A phenylalanine, one of an adjacent pair, marks the helical site on the target, cingulin from Bacilli. Aliphatic side chains run along the same surface, bordered by polar and charged ones. Every structure and binding effect described here was predicted by computer, not measured.

Target sequence: MDKNEQERATYNRLIIEKENSVDDLKNDQRKIEDSLQQLQDDLQRGYRTLSMLNDEEFRENPENLRLQRKTEEQEHFFKRQLSEAVEELSESYTKQRKVLDDETEELYRKRGEIPWD

Starting design, a minibinder of 83 residues: MSEEIKKILARIFVLALLLGSDQAKELLEYLDEDIAEEAFEEFIEEVGEEMVEVFIDDDDDDDDEKLKELEDELKEAYKKVKK

Here is the predicted structure of the unmutated complex.
């Protein structure tokens, strides 16, 4: 195997490694998004339960709205924080995928510069 | 996984701990111990005052003491998830 074929084989390996990294990134993103969906479901279920308990407390003490307001403020806090983090995560995965795609394109370009002689 | 993504996941991890969600254990698998511990400090610094106002009654009690109590509860929850 001459020197040009050896160099070309090296780029072929690097390209495959980069393509595998993109697949890994996509798989990781899917797993994390599934976990975040479950977390959002946990949030919704938790505050539904707390709302039911607050309704029982309100029947016993209807003048006290503090518990209802605190529950609403807590749910809003979690929804806002989680929504912001989910959006940031999506943007970061898009950015990282773009970096890998650009690196892969550069590897193809460098391989194409190798003489066939 | 990039450092930027790990920091975002660490913030989500702290939110999962606060909610008592089993997803905290799933998210911890993606995090280095140093990043998870740093996430507690960043979270408290960033949103600690809002958290005291939202999660703890504000009766003119010492807010610094209540914030420390919240941080200690998060650290205990973290230890339970590490097991």
């Amino acid at each position: 195997m001459d020197k040009n074929e050896q160099e070309r084989a090296t780029y072929n390996r690097l390209i495959i490694e980069k393509e595998n990294s993109v697949d890994d990134l996509k798989n990781d993103q899917r797993k994390i998004e599934d976990s975040l969906q479950q977390l959002q479901d946990d949030l919704q279920r938790g505050y539904r339960t707390l709302s039911m308990l607050n309704d029982e407390e309100f029947r016993e003490n209807p003048e006290n709205l503090r518990l209802q307001r605190k529950t609403e403020e807590q749910e809003h806090f979690f929804k806002r924080q989680l929504s912001e983090a989910v959006e940031e995560l999506s943007e970061s995965y898009t950015k990282q995928r773009k970096v890998l795609d650009d690196e892969t394109e550069e590897l193809y370009r460098k391989r194409g510069e190798i003489p066939w002689d | 996984m990039s450092e930027e993504i790990k920091k975002i996941l660490a913030r989500i991890f702290v939110l999962a701990l606060l909610l008592g969600s089993d997803q905290a254990k799933e998210l911890l698998e993606y995090l280095d111990e140093d990043i998870a511990e740093e996430a507690f400090e960043e979270f408290i610094e960033e949103v600690g005052e809002e958290m005291v106002e939202v999660f703890i009654d504000d009766d003119d009690d010492d807010d610094d003491e209540k914030l420390k109590e919240l941080e200690d509860e998060l650290k205990e929850a973290y230890k339970k998830v590490k097991k």

Each step made three substitutions together in the running best, initially the starting design, so no outcome could be pinned on one alone. Substituted positions are always the binder's, and their partners are the target's.

## Step 1: positions 21, 22 and 47

Ser21Thr/Asp22Pro/Val47Asn changed a loop serine hydrogen-bonded to target Asp42, an aspartate that grazed the same residue, and a helix 3 valine against target Phe77. Following these substitutions, predicted binding was enhanced, and the variant became the running best.

Thr21 leaned on target Leu39, Pro22 made no lasting contact, and Asn47 hydrogen-bonded to target Gln81. The new amide pairing may have helped, as may removing an acid near target Asp42.

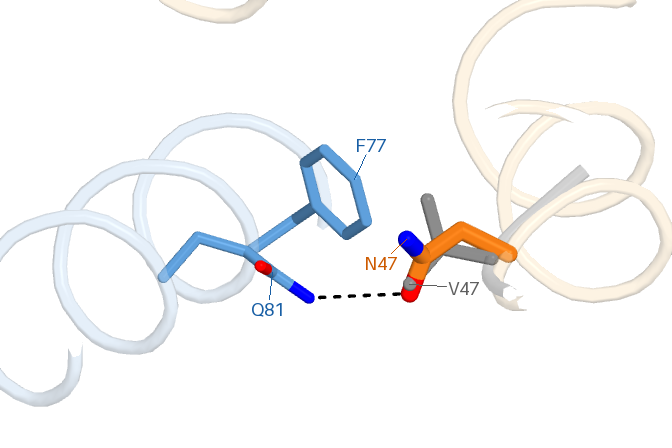
Val47Asn is shown with target Phe77 and Gln81, with the old side chain gray, the new one orange and target residues blue. In every panel, a dashed line is a polar contact in that particular model; the discussion ignores those that don't recur across predictions.

## Step 2: positions 23, 43 and 59

In Gln23Pro/Phe43Leu/Asp59Asn, the glutamine had touched target Leu39 and hydrogen-bonded to Asp42, the phenylalanine had met Phe77, and the aspartate had brushed Arg66. For this binder, predicted association was strongly disfavored relative to the running best.

Binder Leu43 met target Gln81 instead, while Pro23 and Asn59 held no stable contacts. Proline cannot donate a hydrogen bond, which probably contributed.

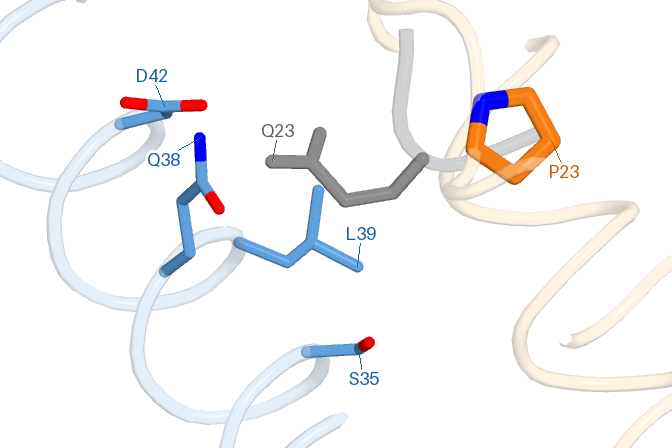
Gln23Pro is shown with target Ser35, Gln38, Leu39 and Asp42.

## Step 3: positions 5, 54 and 57

Ile5Leu/Val54Arg/Asp57Met replaced an isoleucine against target Leu89, Tyr93 and Gln96, a valine against Gln74 and Phe77, and an aspartate salt-bridged to Arg66. The binder was predicted to underperform the running best by far.

Leu5 kept its partners and added target Ser92. Arg54 hydrogen-bonded to the backbone of target Glu73 but approached Arg80, and Met57 lost the salt bridge. Less favorable electrostatics was a plausible cause.

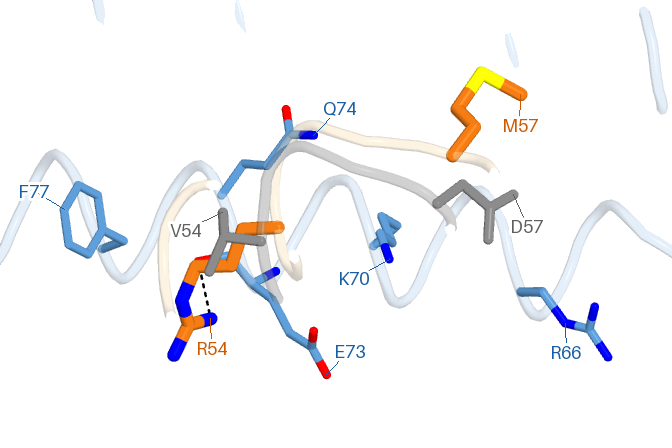
Val54Arg/Asp57Met is shown with target Arg66, Lys70, Glu73, Gln74 and Phe77.

## Step 4: positions 19, 54 and 56

Leu19Ala/Val54Asn/Ile56Val altered a leucine against target Leu43 and Phe78, the valine against Gln74 and Phe77, and an isoleucine that skimmed Lys70. Compared with the running best, the variant's computed binding was judged worse.

Ala19 touched only target Phe78, and Val56 made a backbone hydrogen bond to Lys70. Asn54 kept a backbone hydrogen bond to target Gln74 but lost its packing, suggesting that a small polar group covered Phe77 poorly.

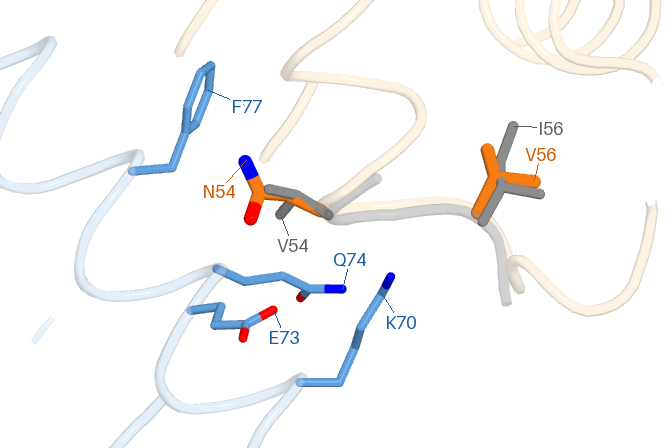
Val54Asn/Ile56Val is shown with target Lys70, Glu73, Gln74 and Phe77.

## Step 5: positions 11, 43 and 53

Before Arg11Asn/Phe43Lys/Glu53Pro, the arginine touched target Ala85 and salt-bridged to Glu88, the phenylalanine met Phe77, and the glutamate's backbone hydrogen-bonded to Lys70. Judged against the running best, the variant's modelled hold was far looser.

No reliable complex emerged. Losing the ion pair, putting charge beside an aromatic ring, or placing proline in helix 3 could each have hurt.

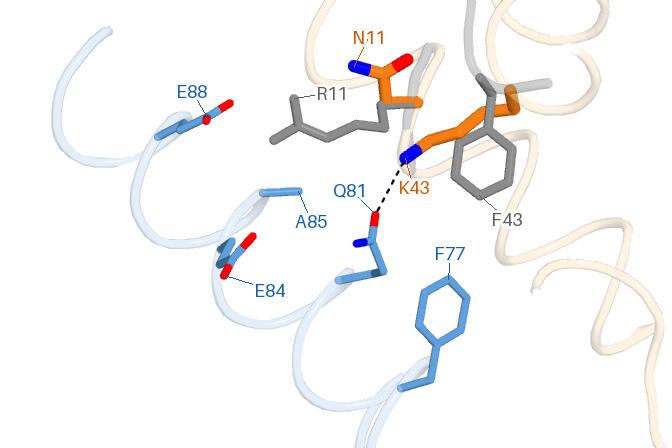
Arg11Asn/Phe43Lys is shown with target Phe77, Gln81, Ala85 and Glu88.

## Step 6: positions 1, 11 and 12

Met1Tyr/Arg11Trp/Ile12Leu changed a methionine that grazed target Ile32 and Tyr93, the arginine paired with Glu88, and an isoleucine against Leu36 and Ala85. The resulting complex was predicted to be much looser than with the running best.

The binder's placement was too uncertain to read contacts. Tryptophan, bulky and uncharged, may have been a poor partner for target Glu88.

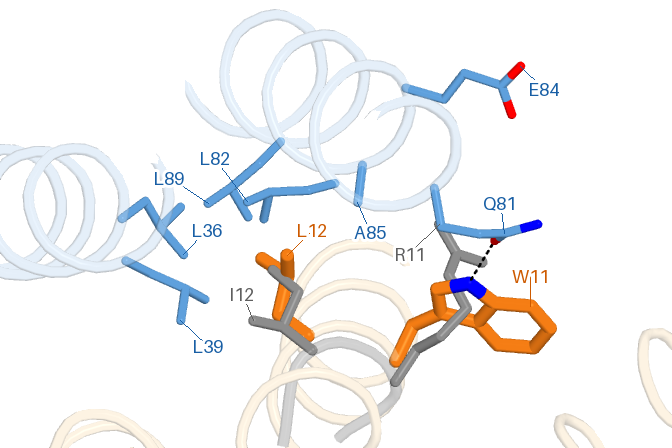
Ile12Leu/Arg11Trp is shown with target Leu36, Gln81, Ala85 and Leu89.

## Step 7: positions 11, 30 and 55

Arg11Phe/Tyr30Phe/Phe55Val replaced the same arginine, a tyrosine on target Ile32, and a phenylalanine against Gln74, Phe77 and Phe78. Following these substitutions, predicted binding was reduced.

Phe30 still met target Ile32, and Phe11 lay on Gln81 and Ala85 without a salt bridge. Val55 only brushed target Lys70 and Gln74, apparently too short to reach the aromatic pair. Binder Asn47 also lost its hydrogen bond.

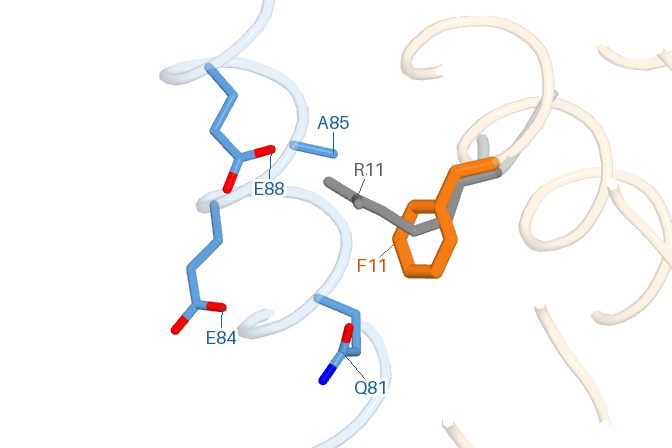
Arg11Phe is shown with target Gln81, Glu84, Ala85 and Glu88.

## Step 8: positions 9, 11 and 47

Leu9Gln/Arg11Gln/Asn47Gln altered a leucine against target Ile32 and Leu89, the arginine paired with Glu88, and the asparagine bonded to Gln81. For this binder, computed association was heavily disfavored relative to the running best.

No dependable pose was found. A polar amide between two aliphatic target residues was probably costly, and position 11 again lacked its charge.

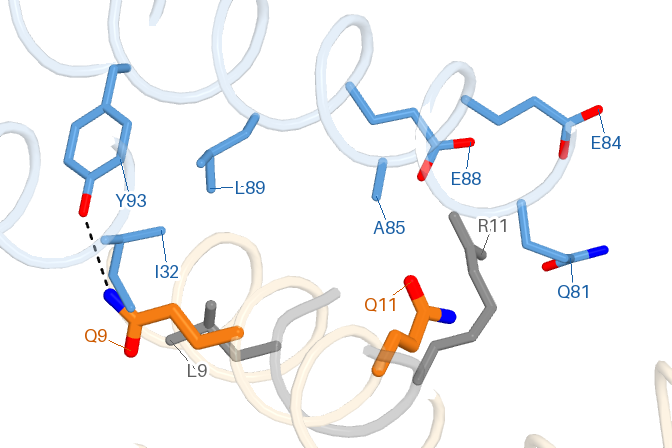
Leu9Gln/Arg11Gln is shown with target Ile32, Ala85, Glu88 and Leu89.

## Step 9: positions 19, 27 and 54

In Leu19Ala/Leu27Phe/Val54Leu, the old side chains had touched target Leu43 and Phe78, Leu36, and Gln74 and Phe77, respectively. The binder was predicted to outbind the running best and took its place.

Phe27 reached target Ser35 as well as Leu36. Leu54 added target Glu73 while keeping valine's contacts, and Ala19 retained Phe78. Broader nonpolar coverage may have outweighed contacts that helix 1 lost with target Ala85 and Leu89. Since Leu19Ala also appeared in step 4, its companions likely made the difference.

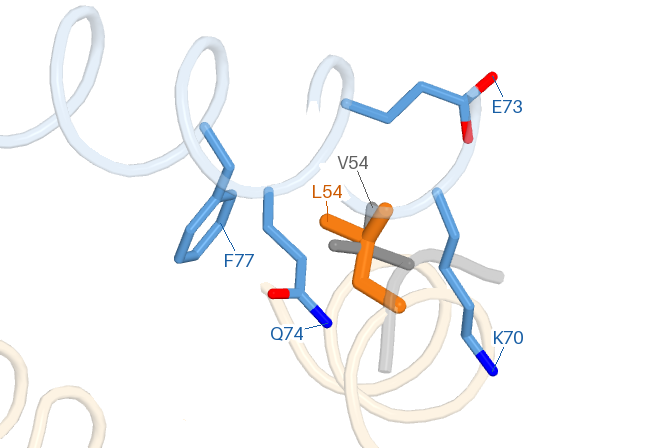
Val54Leu is shown with target Lys70, Glu73, Gln74 and Phe77.

## Step 10: positions 8, 15 and 30

Ile8Met/Leu15Ser/Tyr30Asp changed an isoleucine against target Ala85, Glu88 and Leu89, a leucine against Phe77, Phe78, Gln81 and Leu82, and the tyrosine on Ile32. Set against the running best, the variant's predicted binding was judged far worse.

Its position on the target was unresolved. Serine and aspartate would be expected to cover these hydrophobic patches poorly.

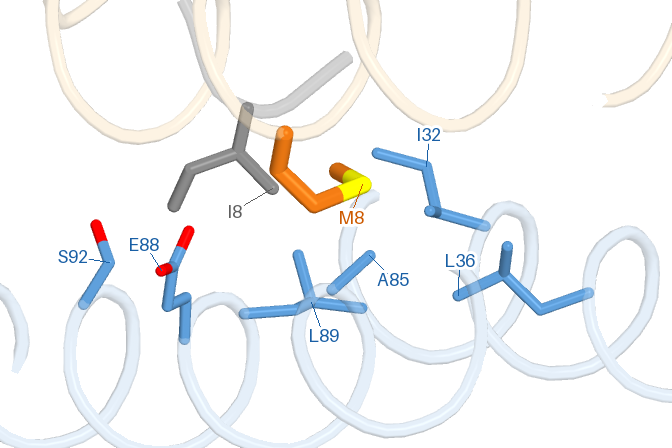
Ile8Met is shown with target Ala85, Glu88 and Leu89.

## Step 11: positions 5, 8 and 15

Ile5Val/Ile8Ser/Leu15Met replaced an isoleucine on target Tyr93, the isoleucine spanning Ala85 to Leu89, and the leucine beside both phenylalanines. Relative to the running best, the variant's computed hold was much looser.

Val5 touched target Ser92 and Tyr93. Ser8 hydrogen-bonded to target Ser92 but left Ala85, and Met15 lost both rings. The added hydrogen bond seemingly could not repay the missing hydrophobic contact.

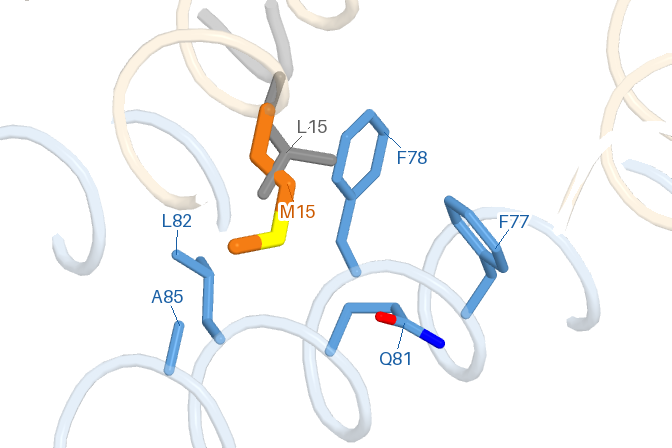
Leu15Met is shown with target Phe77, Phe78, Gln81 and Leu82.

## Step 12: positions 4, 26 and 55

Before Glu4Arg/Glu26Asp/Phe55Leu, the first glutamate rested on target Ser92, the second hydrogen-bonded to Ser35, and the phenylalanine met Gln74, Phe77 and Phe78. The new complex was predicted to be far looser than with the running best.

Asp26 kept the hydrogen bond, Arg4 only grazed target Glu88 and Ser92, and Leu55 retained just Gln74. As with valine, an aliphatic residue at position 55 missed both rings, a likely contributor.

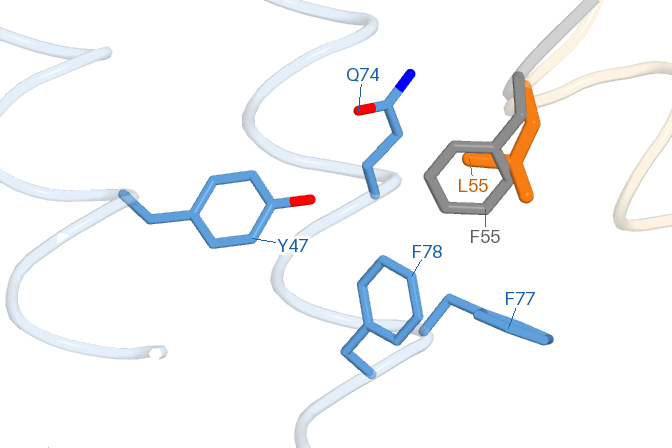
Phe55Leu is shown with target Gln74, Phe77 and Phe78.

## Step 13: positions 27, 53 and 54

Phe27Met/Glu53Arg/Leu54Trp altered the ring against target Ser35 and Leu36, a glutamate that skimmed Lys70, and the leucine on Glu73, Gln74 and Phe77. Following these substitutions, modelled binding was sharply reduced.

No trustworthy arrangement emerged. Tryptophan may have been too large, and arginine may have repelled target Lys70.

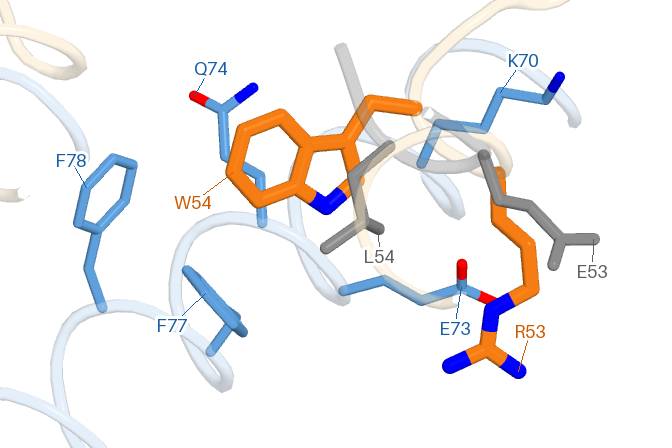
Leu54Trp/Glu53Arg is shown with target Lys70, Glu73, Gln74 and Phe77.

## Step 14: positions 5, 16 and 26

In Ile5Leu/Ala16Lys/Glu26Asp, the isoleucine had touched target Tyr93, the alanine had sat against Leu39, and the glutamate had bonded to Ser35. For this binder, predicted association was strongly disfavored relative to the running best.

The pose was unreliable. Leu5 and Asp26 had each kept their contacts in earlier, also weaker, variants, so suspicion fell mainly on the long, charged lysine facing target Leu39.

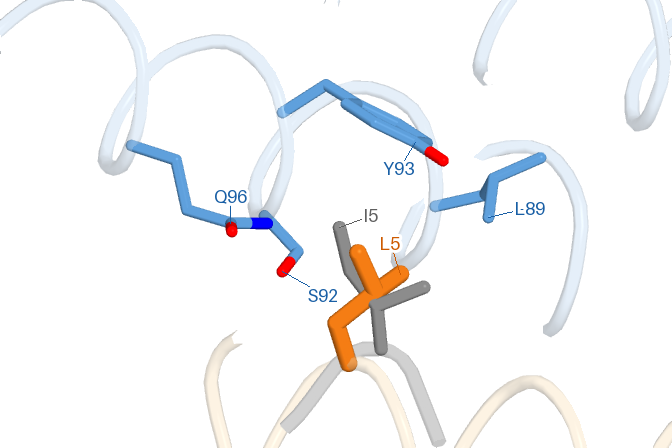
Ile5Leu is shown with target Leu89, Ser92, Tyr93 and Gln96.

## Step 15: positions 8, 11 and 15

Ile8Thr/Arg11Pro/Leu15Ala changed helix 1 residues that met target Ala85, Glu88 and Leu89, salt-bridged to Glu88, and lay against the aromatic pair, respectively. The binder was expected to underperform the running best by a wide margin.

It could not be placed with confidence. Smaller side chains probably weakened the packing, while proline removed the charge and may have distorted the helix.

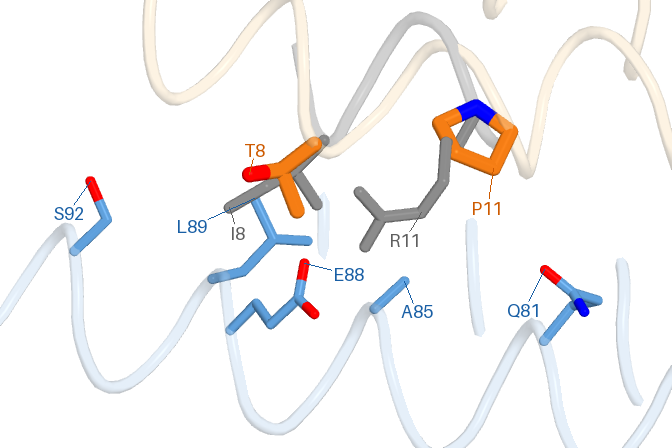
Ile8Thr/Arg11Pro is shown with target Ala85, Glu88 and Leu89.

## Step 16: positions 12, 28 and 53

Ile12Leu/Leu28Ala/Glu53Gln replaced the isoleucine against target Leu36 and Ala85, a leucine without lasting target contact, and the glutamate near Lys70. Compared with the running best, the variant's predicted binding was judged better, and it was carried forward.

All three positions kept essentially the same contacts, which left the gain largely unexplained. Elsewhere, binder Met1, Ser2 and Ile5 picked up target Asp28, Gln96 and Ser92, respectively. Ile12Leu was evidently tolerated here, pointing to its companions as the trouble in step 6.

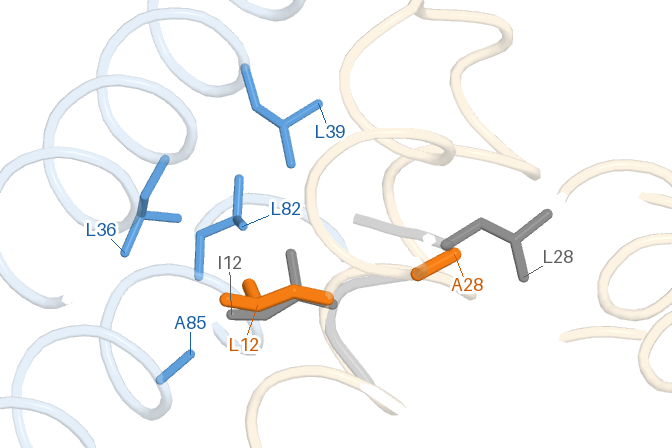
Ile12Leu/Leu28Ala is shown with target Leu36, Leu39, Leu82 and Ala85.

## What the target wants

The best design overall combined the substitutions of steps 1, 9 and 16. It was predicted to bind far better than the starting design, with a confidently modelled interface.

Final sequence: MSEEIKKILARLFVLALLAGTPQAKEFAEYLDEDIAEEAFEEFIEENGEEMVQLFIDDDDDDDDEKLKELEDELKEAYKKVKK

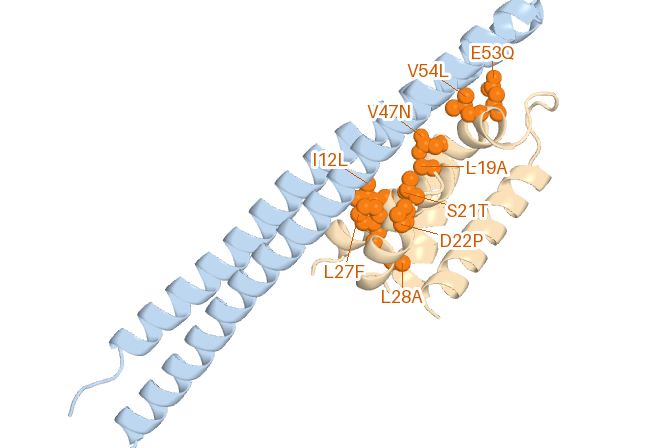
The whole final complex is shown with the target pale blue, the binder pale orange and side chains that differ from the start as orange spheres.

The predictions favor hydrophobic coverage of target Phe77 and Phe78, supplied by binder Leu15, Phe55 and a medium-sized nonpolar residue such as Leu54. Along helix 1, they favor aliphatic side chains at binder positions 5, 8, 9 and 12, and a small one at 16 against target Leu39. Binder Phe27 and Tyr30 supply rings near target Ser35 and Ile32.

Around this core, the models favor matched polar partners: binder Arg11 with target Glu88, binder Gln23 with target Asp42, and binder Asn47 with target Gln81.

Bearing in mind that substitutions were only tested in groups, the predictions argue against polar or smaller replacements at binder positions 8, 9 and 15, and against removing the charge at 11 or the ring at 55. They also disfavor proline at 11, 23 or 53, and new positive charge near target Leu39, Lys70 or Arg80.